# Mutating a minibinder against a KTSC domain-containing protein

The target is a KTSC domain-containing protein from Negativicutes.

Target sequence: MELIKVTSSNVAAIGYENGIIEVHFHNGWAYQYPNCNQKIFNDFLNAPSKGQFVHQVLKGHNEVRIL

Starting binder sequence: DEEDAADPNVDPDIEANFSLFSSILADLAAVKAGGKQKAKKGAKIFSASTLAKQVSRGVDFLEKNAPNSKKAKRLIARGRRLLQ

A model of the two together, with the target as the first chain:
């Protein structure tokens, strides 16, 4: 999965592939969020706060910890 | 641990950290007590040493980014006790 670096105090990089959004945090944690789509990822890229987007939007997508 | 309420002393960008960290702390506590990490389908199983590293990084992040948060202080204390 290709990751895009973002500007955030908490989130380091985000990516999307095959309905899965992957989020990497500055503290070294990484999570995958299934059941997403391209529109959700575009909204994520454009969100003013990436961390709030994770908390408010992605929280309901049953995160899977990978790191 | 009930960290669902917003903390006004915390940067909204880090609000996701509280529930995510609480889950990592629970996993480490379970493994140290001789149990197993609760793994969802497709989720990774982490060793106690890897879980401890994840907890240590979470403690360091919260100390730097939310030192005055009541929620953060509780999670930091729990994490440090588990890392002993």
């Amino acid at each position: 999965m290709e990751l895009i670096k973002v500007t955030s105090s908490n989130v380091a990089a985000i990516g999307y592939e095959n309905g899965i959004i992957e989020v990497h945090f500055h503290n070294g944690w990484a999570y995958q969020y299934p059941n997403c789509n391209q529109k959700i990822f575009n909204d994520f890229l454009n969100a003013p706060s990436k961390g709030q987007f994770v908390h408010q939007v992605l929280k309901g997508h049953n995160e899977v910890r990978i790191l | 641990d009930e960290e669902d309420a917003a903390d006004p002393n915390v940067d909204p960008d880090i609000e996701a950290n509280f529930s995510l960290f609480s889950s990592i702390l629970a996993d480490l506590a379970a493994v140290k007590a001789g149990g197993k990490q609760k793994a969802k389908k497709g989720a990774k199983i982490f060793s106690a040493s890897t879980l401890a590293k994840q907890v240590s990084r979470g403690v360091d992040f919260l100390e730097k980014n939310a030192p005055n948060s009541k929620k953060a202080k509780r999670l930091i204390a729990r994490g440090r006790r588990l890392l002993q």

All structures here are computed, so every binding effect is a prediction rather than a measurement.

## Step 1: Ala16 to Pro

In the Ala16 to Pro variant, predicted recognition of the target improves over the starting design. Early in the binder's helix 2, alanine rests against target Val54 and His55. Proline keeps both and also reaches target Gly51, while the binder's loop residue Lys40 gains a hydrogen bond to the backbone of target Glu63. Proline often strains a helix, but here its ring plausibly fills the space beside a glycine. This variant becomes the parent, the design that further mutations build on.

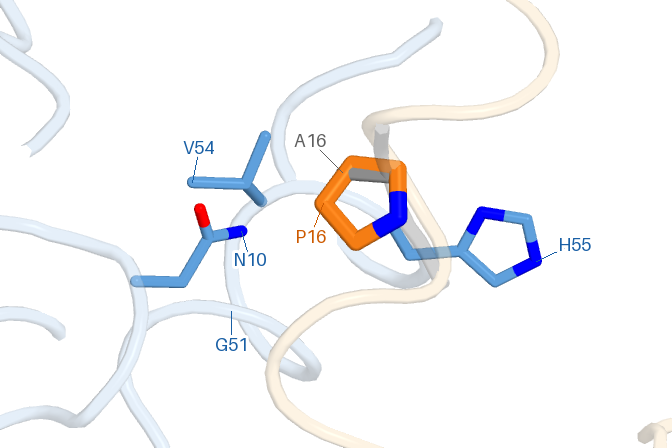
Ala16 to Pro, with the old side chain gray, the new one orange, and target Asn10, Gly51, Val54 and His55 blue. The close-ups each come from a single predicted structure, whose polar contacts are dashed; a bond that most other predictions lack is treated as absent in the text.

## Step 2: Pro16 to Ala, Ser22 to Glu

With Pro16 to Ala and Ser22 to Glu, the design likely ranks below the parent as a binder. Restoring alanine gives up the contact with target Gly51. Position 22, also in helix 2, has no lasting target contact with either side chain. Step 1 points to the lost proline as a cause, though the glutamate may contribute. The parent keeps Pro16.

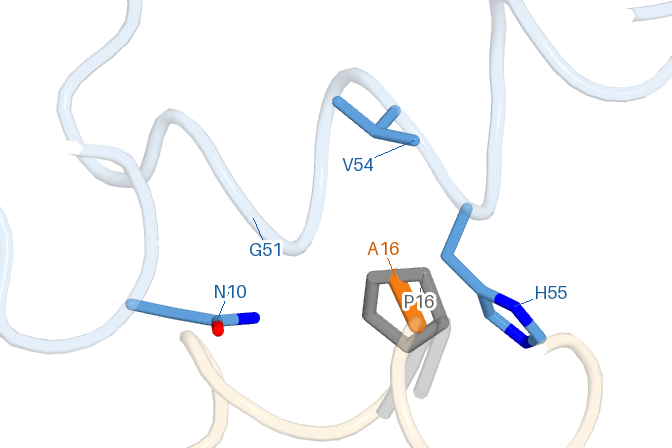
Pro16 to Ala beside target Gly51, Val54 and His55.

## Step 3: Phe46 to His, Arg57 to Glu, Phe61 to Leu

Modelled together, Phe46 to His, Arg57 to Glu and Phe61 to Leu look like a major downgrade. In the parent, loop residue Phe46 covers target Arg65, Ile66 and Leu67. In helix 3, Arg57 and Phe61 both lean on target Asn27, and Phe61 also meets target Asn10. The variant cannot be placed reliably on the target. Losing two phenyl rings and reversing a charge could each hurt, and none of the three is kept.

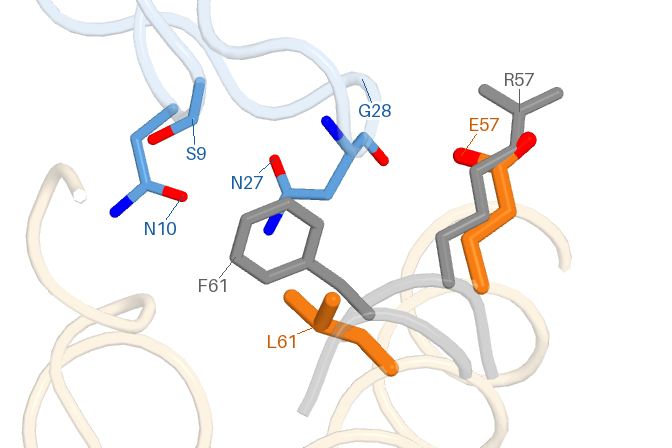
Phe61 to Leu and Arg57 to Glu near target Asn10, Asn27 and Gly28.

## Step 4: Leu20 to Phe, Lys40 to Ser

For Leu20 to Phe with Lys40 to Ser, predicted affinity is badly compromised. Leu20 projects from helix 2 against target Phe25, Trp29, Tyr31 and Glu63, while Lys40 holds that glutamate through a salt bridge and a hydrogen bond to its backbone. No dependable complex emerges for the variant. Phenylalanine may crowd the aromatic patch, and serine is uncharged and probably too short to replace lysine. The parent stays.

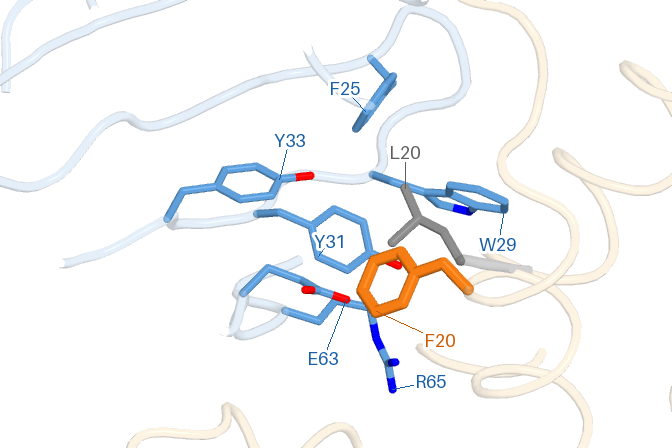
Leu20 to Phe, laid onto the parent's pose among target Phe25, Trp29 and Tyr31.

## Step 5: Arg57 to Tyr

Arg57 to Tyr is the only mutation here, and computed affinity falls steeply. The parent's arginine lies against Asn27 in a target loop, whereas the variant's binding geometry is uncertain. A rigid ring may fit this polar turn less well than a flexible arginine, although so modest a contact hardly explains the size of the loss. Arg57 remains.

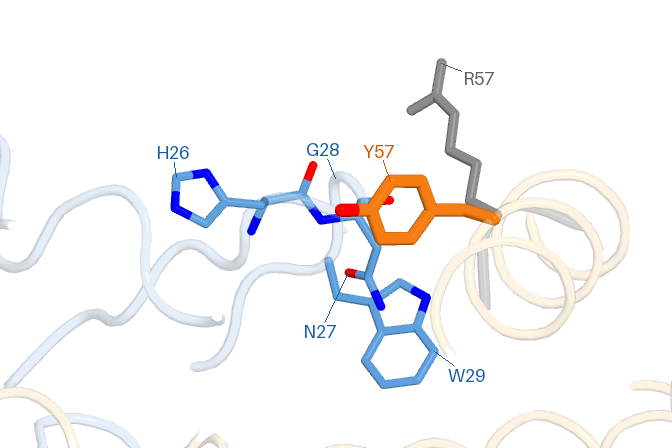
Arg57 to Tyr, overlaid on the parent's pose by target His26, Asn27, Gly28 and Trp29.

## Step 6: Leu20 to Met

In the Leu20 to Met variant, modelled recognition of the target is far poorer than in the parent. Methionine is still hydrophobic, but longer and more flexible than leucine, and in this sequence it may settle poorly against target Phe25, Trp29 and Tyr31. With no trustworthy bound structure, that remains a guess. The parent is unchanged.

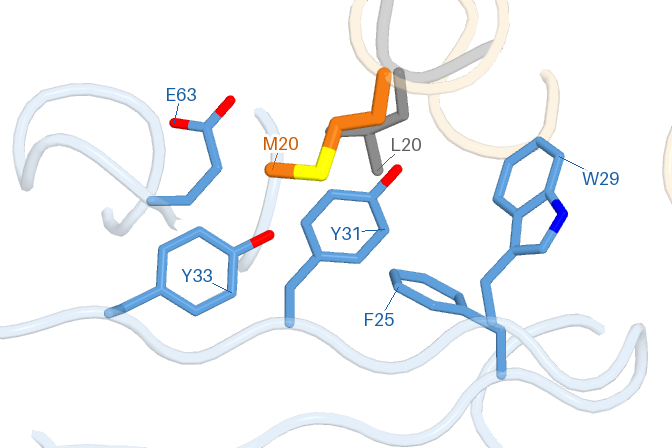
Leu20 to Met, laid onto the parent's pose against target Phe25, Trp29 and Tyr31.

## Step 7: Lys40 to Gln, Phe61 to Leu

With Lys40 to Gln and Phe61 to Leu, the binder likely ranks far below the parent, and its placement is unresolved. Glutamine cannot form lysine's salt bridge with target Glu63, and leucine lacks the flat face that Phe61 offers target Asn10 and Asn27. Either loss could matter, and both mutations are dropped.

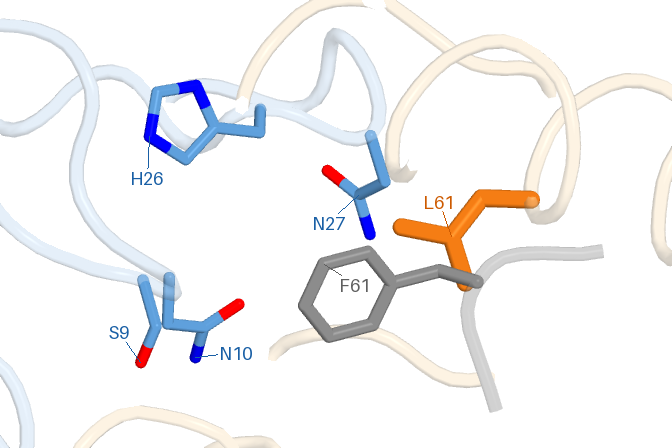
Phe61 to Leu near target Ser9, Asn10, His26 and Asn27.

## Step 8: Phe61 to Asn

Modelled alone, Phe61 to Asn looks like a severe downgrade, with no convincing bound arrangement. A polar side chain might seem a natural partner for target Asn10 and Asn27, but amides can also lie against an aromatic ring. This single mutation suggests that the ring's broad surface is worth more here than possible hydrogen bonds. Phe61 stays.

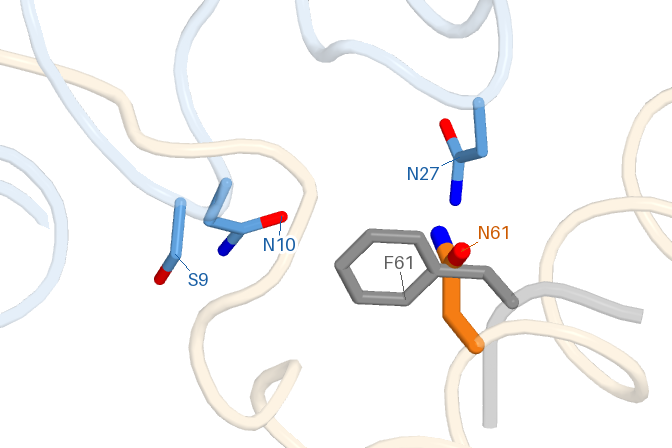
Phe61 to Asn, overlaid on the parent's pose beside target Ser9, Asn10 and Asn27.

## Step 9: Leu20 to Met, Phe21 to Leu, Leu25 to Ile

For Leu20 to Met, Phe21 to Leu and Leu25 to Ile, all in helix 2, predicted affinity is improved. Met20 sits against target Phe25, Trp29 and Tyr31, without leucine's contact to target Glu63. Leu21 touches target Trp29 as phenylalanine does in the parent, and position 25 makes no consistent contact either way.

Met20 alone fares badly in step 6, so its effect depends on one or both companions. Perhaps the smaller residue at 21 lets methionine settle around the target's tryptophan. The triple mutant becomes the parent.

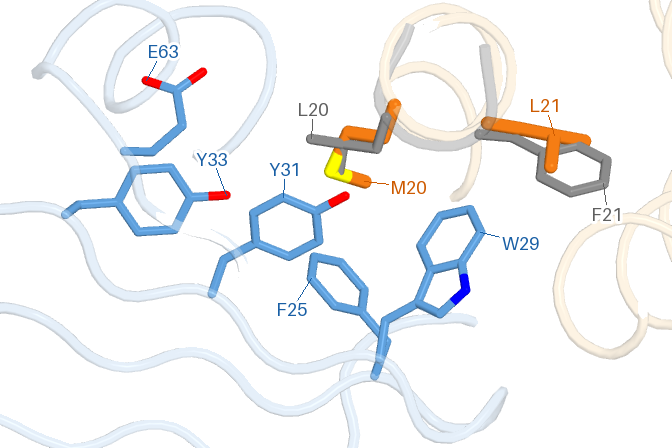
Leu20 to Met and Phe21 to Leu at target Phe25, Trp29 and Tyr31.

## Step 10: Asp11 to Gln, Phe61 to Ser

The binder takes Asp11 to Gln and Phe61 to Ser, and its expected affinity falls sharply. The parent's Asp11, in the loop before helix 2, hydrogen bonds to target Ser9, but the variant's contacts cannot be read with confidence. Given step 8, removing the ring from target Asn10 and Asn27 is the likelier cause. Neither mutation carries forward.

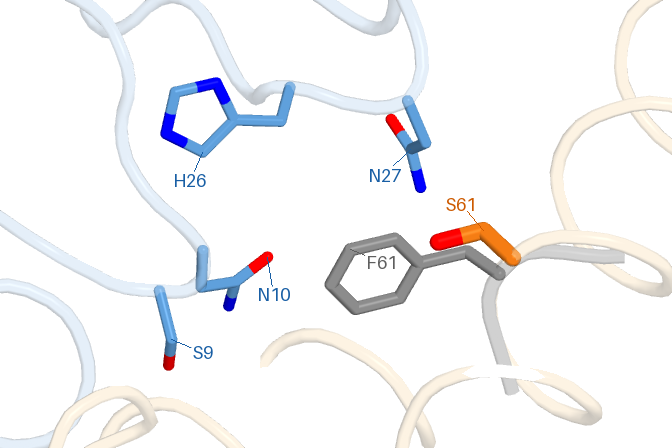
Phe61 to Ser, laid onto the parent's pose near target Asn10 and Asn27.

## Step 11: Asp13 to Pro, Lys44 to Glu

In the variant with Asp13 to Pro and Lys44 to Glu, predicted recognition is much poorer, and no clear binding mode appears. Near the start of helix 2, Asp13 hydrogen bonds to target Ser8, Ser9 and Ser49 and to the target backbone at Ser9, Asn10, Lys50 and Gly51. Its own backbone also bonds to target Asn10.

Proline has neither a carboxylate nor a backbone NH, so it probably dismantles this network. Reversing the charge of Lys44, a loop residue resting on target Ile66, may add to the loss. The parent stands.

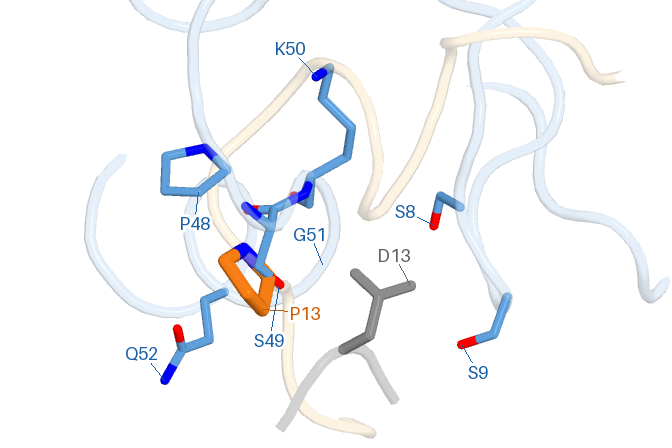
Asp13 to Pro, overlaid on the parent's pose among target Ser8, Ser9, Ser49, Lys50 and Gly51.

## Step 12: Lys44 to Leu, Phe46 to Tyr, Gln54 to Phe

With Lys44 to Leu, Phe46 to Tyr and Gln54 to Phe, the binder likely ranks far below the parent. Leu44 still touches target Ile66. Tyr46 trades packing against target Arg65 and Ile66 for hydrogen bonds to the target backbone at Ile66 and Leu67. In helix 3, Phe54 keeps the backbone bond to target Trp29 and lies against target Trp29, Arg65 and Leu67, but loses glutamine's hydrogen bond to that arginine.

The lost bond and packing may matter, though the contacts do not readily explain so large a drop. All three mutations are discarded.

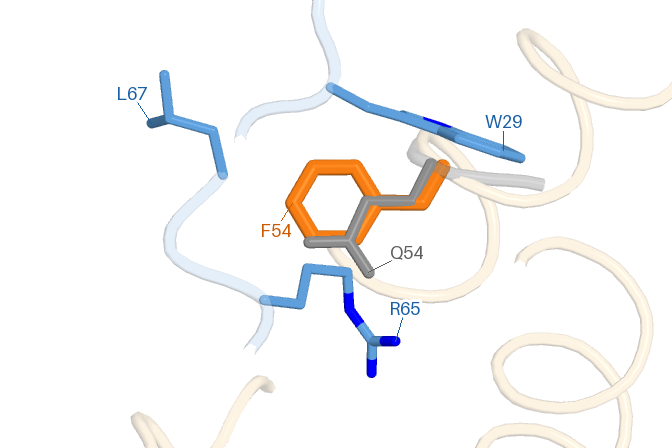
Gln54 to Phe beside target Trp29, Arg65 and Leu67.

## Step 13: Ser19 to Asp

In the model, Ser19 to Asp looks like a wash. This helix 2 serine only grazes target Lys59, whereas aspartate forms a salt bridge with it. The new pairing may only just repay the cost of taking water away from both charges. The parent keeps Ser19.

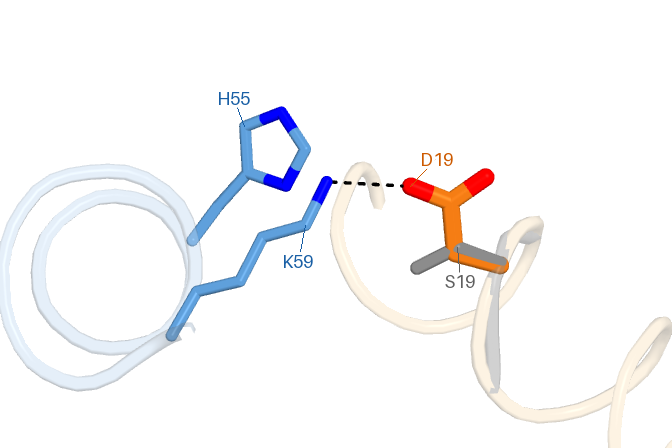
Ser19 to Asp near target His55 and Lys59.

## Step 14: Ile14 to Thr, Asp27 to Glu, Leu51 to Glu

For Ile14 to Thr, Asp27 to Glu and Leu51 to Glu, computed affinity is heavily compromised. In helix 2 of the parent, Ile14 rests on target Asn10 and Asp27 pairs with target Arg65, which Leu51 in helix 3 only brushes. The variant has no reliable placement. Threonine offers less packing surface, and a charge at 51 might disturb the binder's own fold, but the effects cannot be separated. The parent is retained.

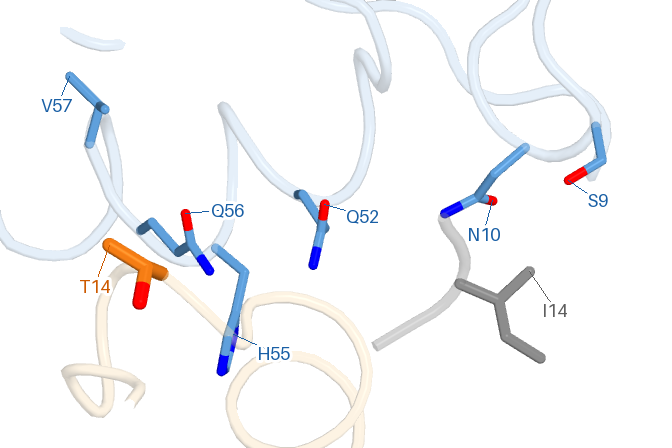
Ile14 to Thr, laid onto the parent's pose near target Ser9, Asn10, Gln52 and His55.

## Step 15: Gln37 to Asp

Gln37 to Asp modifies a binder loop, and predicted affinity holds about steady. Glutamine makes only glancing contact with target Arg65, and aspartate finds no lasting partner, so this position seems too peripheral for the added charge to count. Gln37 stays.

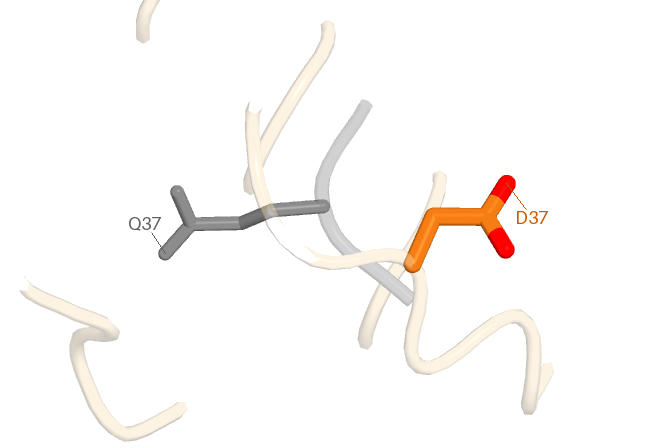
Gln37 to Asp, with the parent laid onto the new pose and no target residue close enough to draw.

## Step 16: Glu15 to Leu, Asp27 to Glu

In the variant with Glu15 to Leu and Asp27 to Glu, modelled recognition improves over the parent. Both helix 2 positions keep their partners: Leu15 lies against target His55, and Glu27 forms the salt bridge with target Arg65. Elsewhere, the binder's Asp11 loses its hydrogen bond to target Ser9.

Leucine may give the histidine ring a better nonpolar surface, and the longer acid may reach the arginine more easily, but neither is tested alone. This variant becomes the parent.

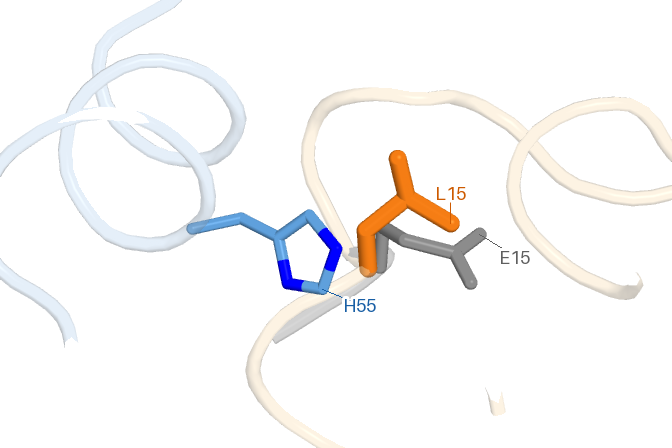
Glu15 to Leu against target His55.

## Step 17: Ser19 to Arg, Glu27 to Lys, Lys40 to Val

With Ser19 to Arg, Glu27 to Lys and Lys40 to Val, the binder likely ranks far below the parent. Arg19 presses against target Lys59, and Lys27 merely skims target Arg65, with the salt bridge gone. Val40 loses lysine's hold on the target's Glu63 backbone and Val64, and binder Ala43 also leaves that valine. Like charges brought together and a loosened loop could both contribute. None is kept.

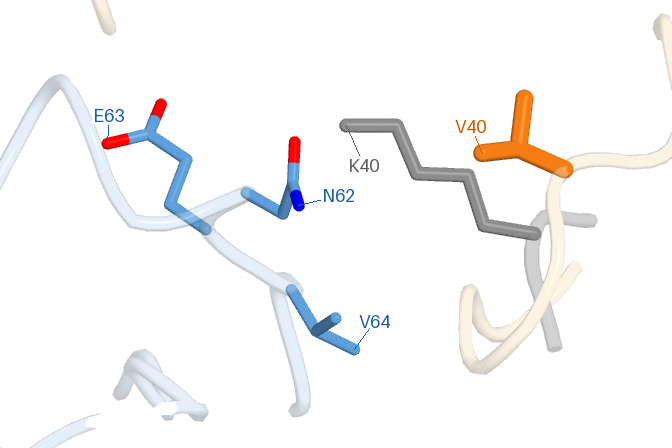
Lys40 to Val near target Asn62, Glu63 and Val64.

## Step 18: Leu15 to Met, Met20 to Gln

Modelled as a pair, Leu15 to Met and Met20 to Gln look like a large downgrade. Met15 no longer holds target His55, and Gln20 retains target Trp29 but loses target Phe25 and Tyr31. Binder Asn17 and Lys40 also lose their packing against target Trp29 and Val64, respectively. A polar amide probably suits the aromatic patch poorly, though position 15 may share the blame. The parent stays.

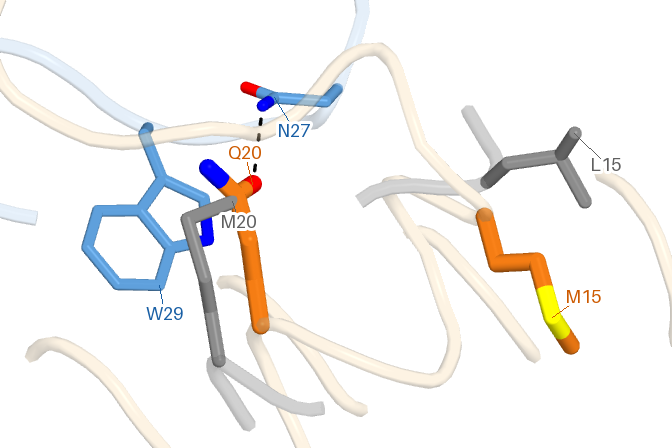
Met20 to Gln and Leu15 to Met, with the parent laid onto the new pose, near target Asn27 and Trp29.

## The resulting design

The best design comes from step 16 and is predicted to bind far better than the start. It carries Glu15 to Leu, Ala16 to Pro, Leu20 to Met, Phe21 to Leu, Leu25 to Ile and Asp27 to Glu.

Final sequence: DEEDAADPNVDPDILPNFSMLSSIIAELAAVKAGGKQKAKKGAKIFSASTLAKQVSRGVDFLEKNAPNSKKAKRLIARGRRLLQ

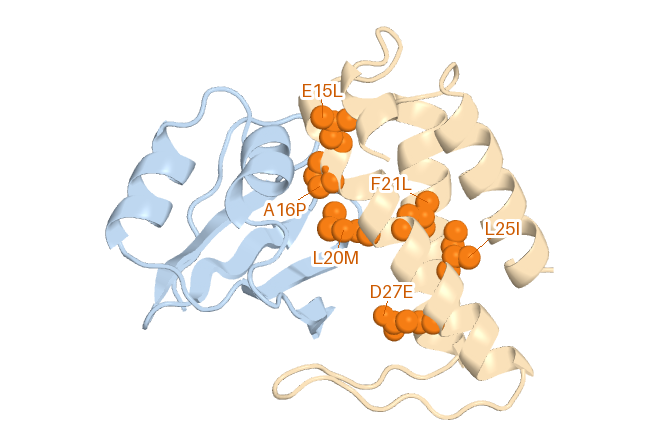
The whole final complex, with the target pale blue, the binder pale orange, and side chains that differ from the start as orange spheres.

## What this target wants from a binder

The predictions favor a helix with a nonpolar middle and an acid toward each end. Binder Asp13 sits among the target's serines and backbone groups, while Glu27 pairs with target Arg65. Between them, Pro16 fits against target Gly51, Val54 and His55, with Leu15 alongside, and is the only gain isolated by a single mutation. Met20 covers target Phe25, Trp29 and Tyr31, and binder Leu21 and Ile24 flank the tryptophan. That methionine is favored only in the company of Leu21 and Ile25.

Outside that helix, the models favor keeping aromatic Phe61 and flexible Arg57 at target Asn27. Evidence from combined mutations also supports Lys40 at target Glu63 and Val64, and aromatic Phe46 and polar Gln54 near target Arg65 and Leu67.

The predictions argue against small polar residues at binder position 61 and tyrosine at 57. With less certainty, they also disfavor proline at 13, phenylalanine or glutamine at 20, and positive charges facing target Lys59 and Arg65. Extra acids at the rim, at 19 or 37, bring no expected gain.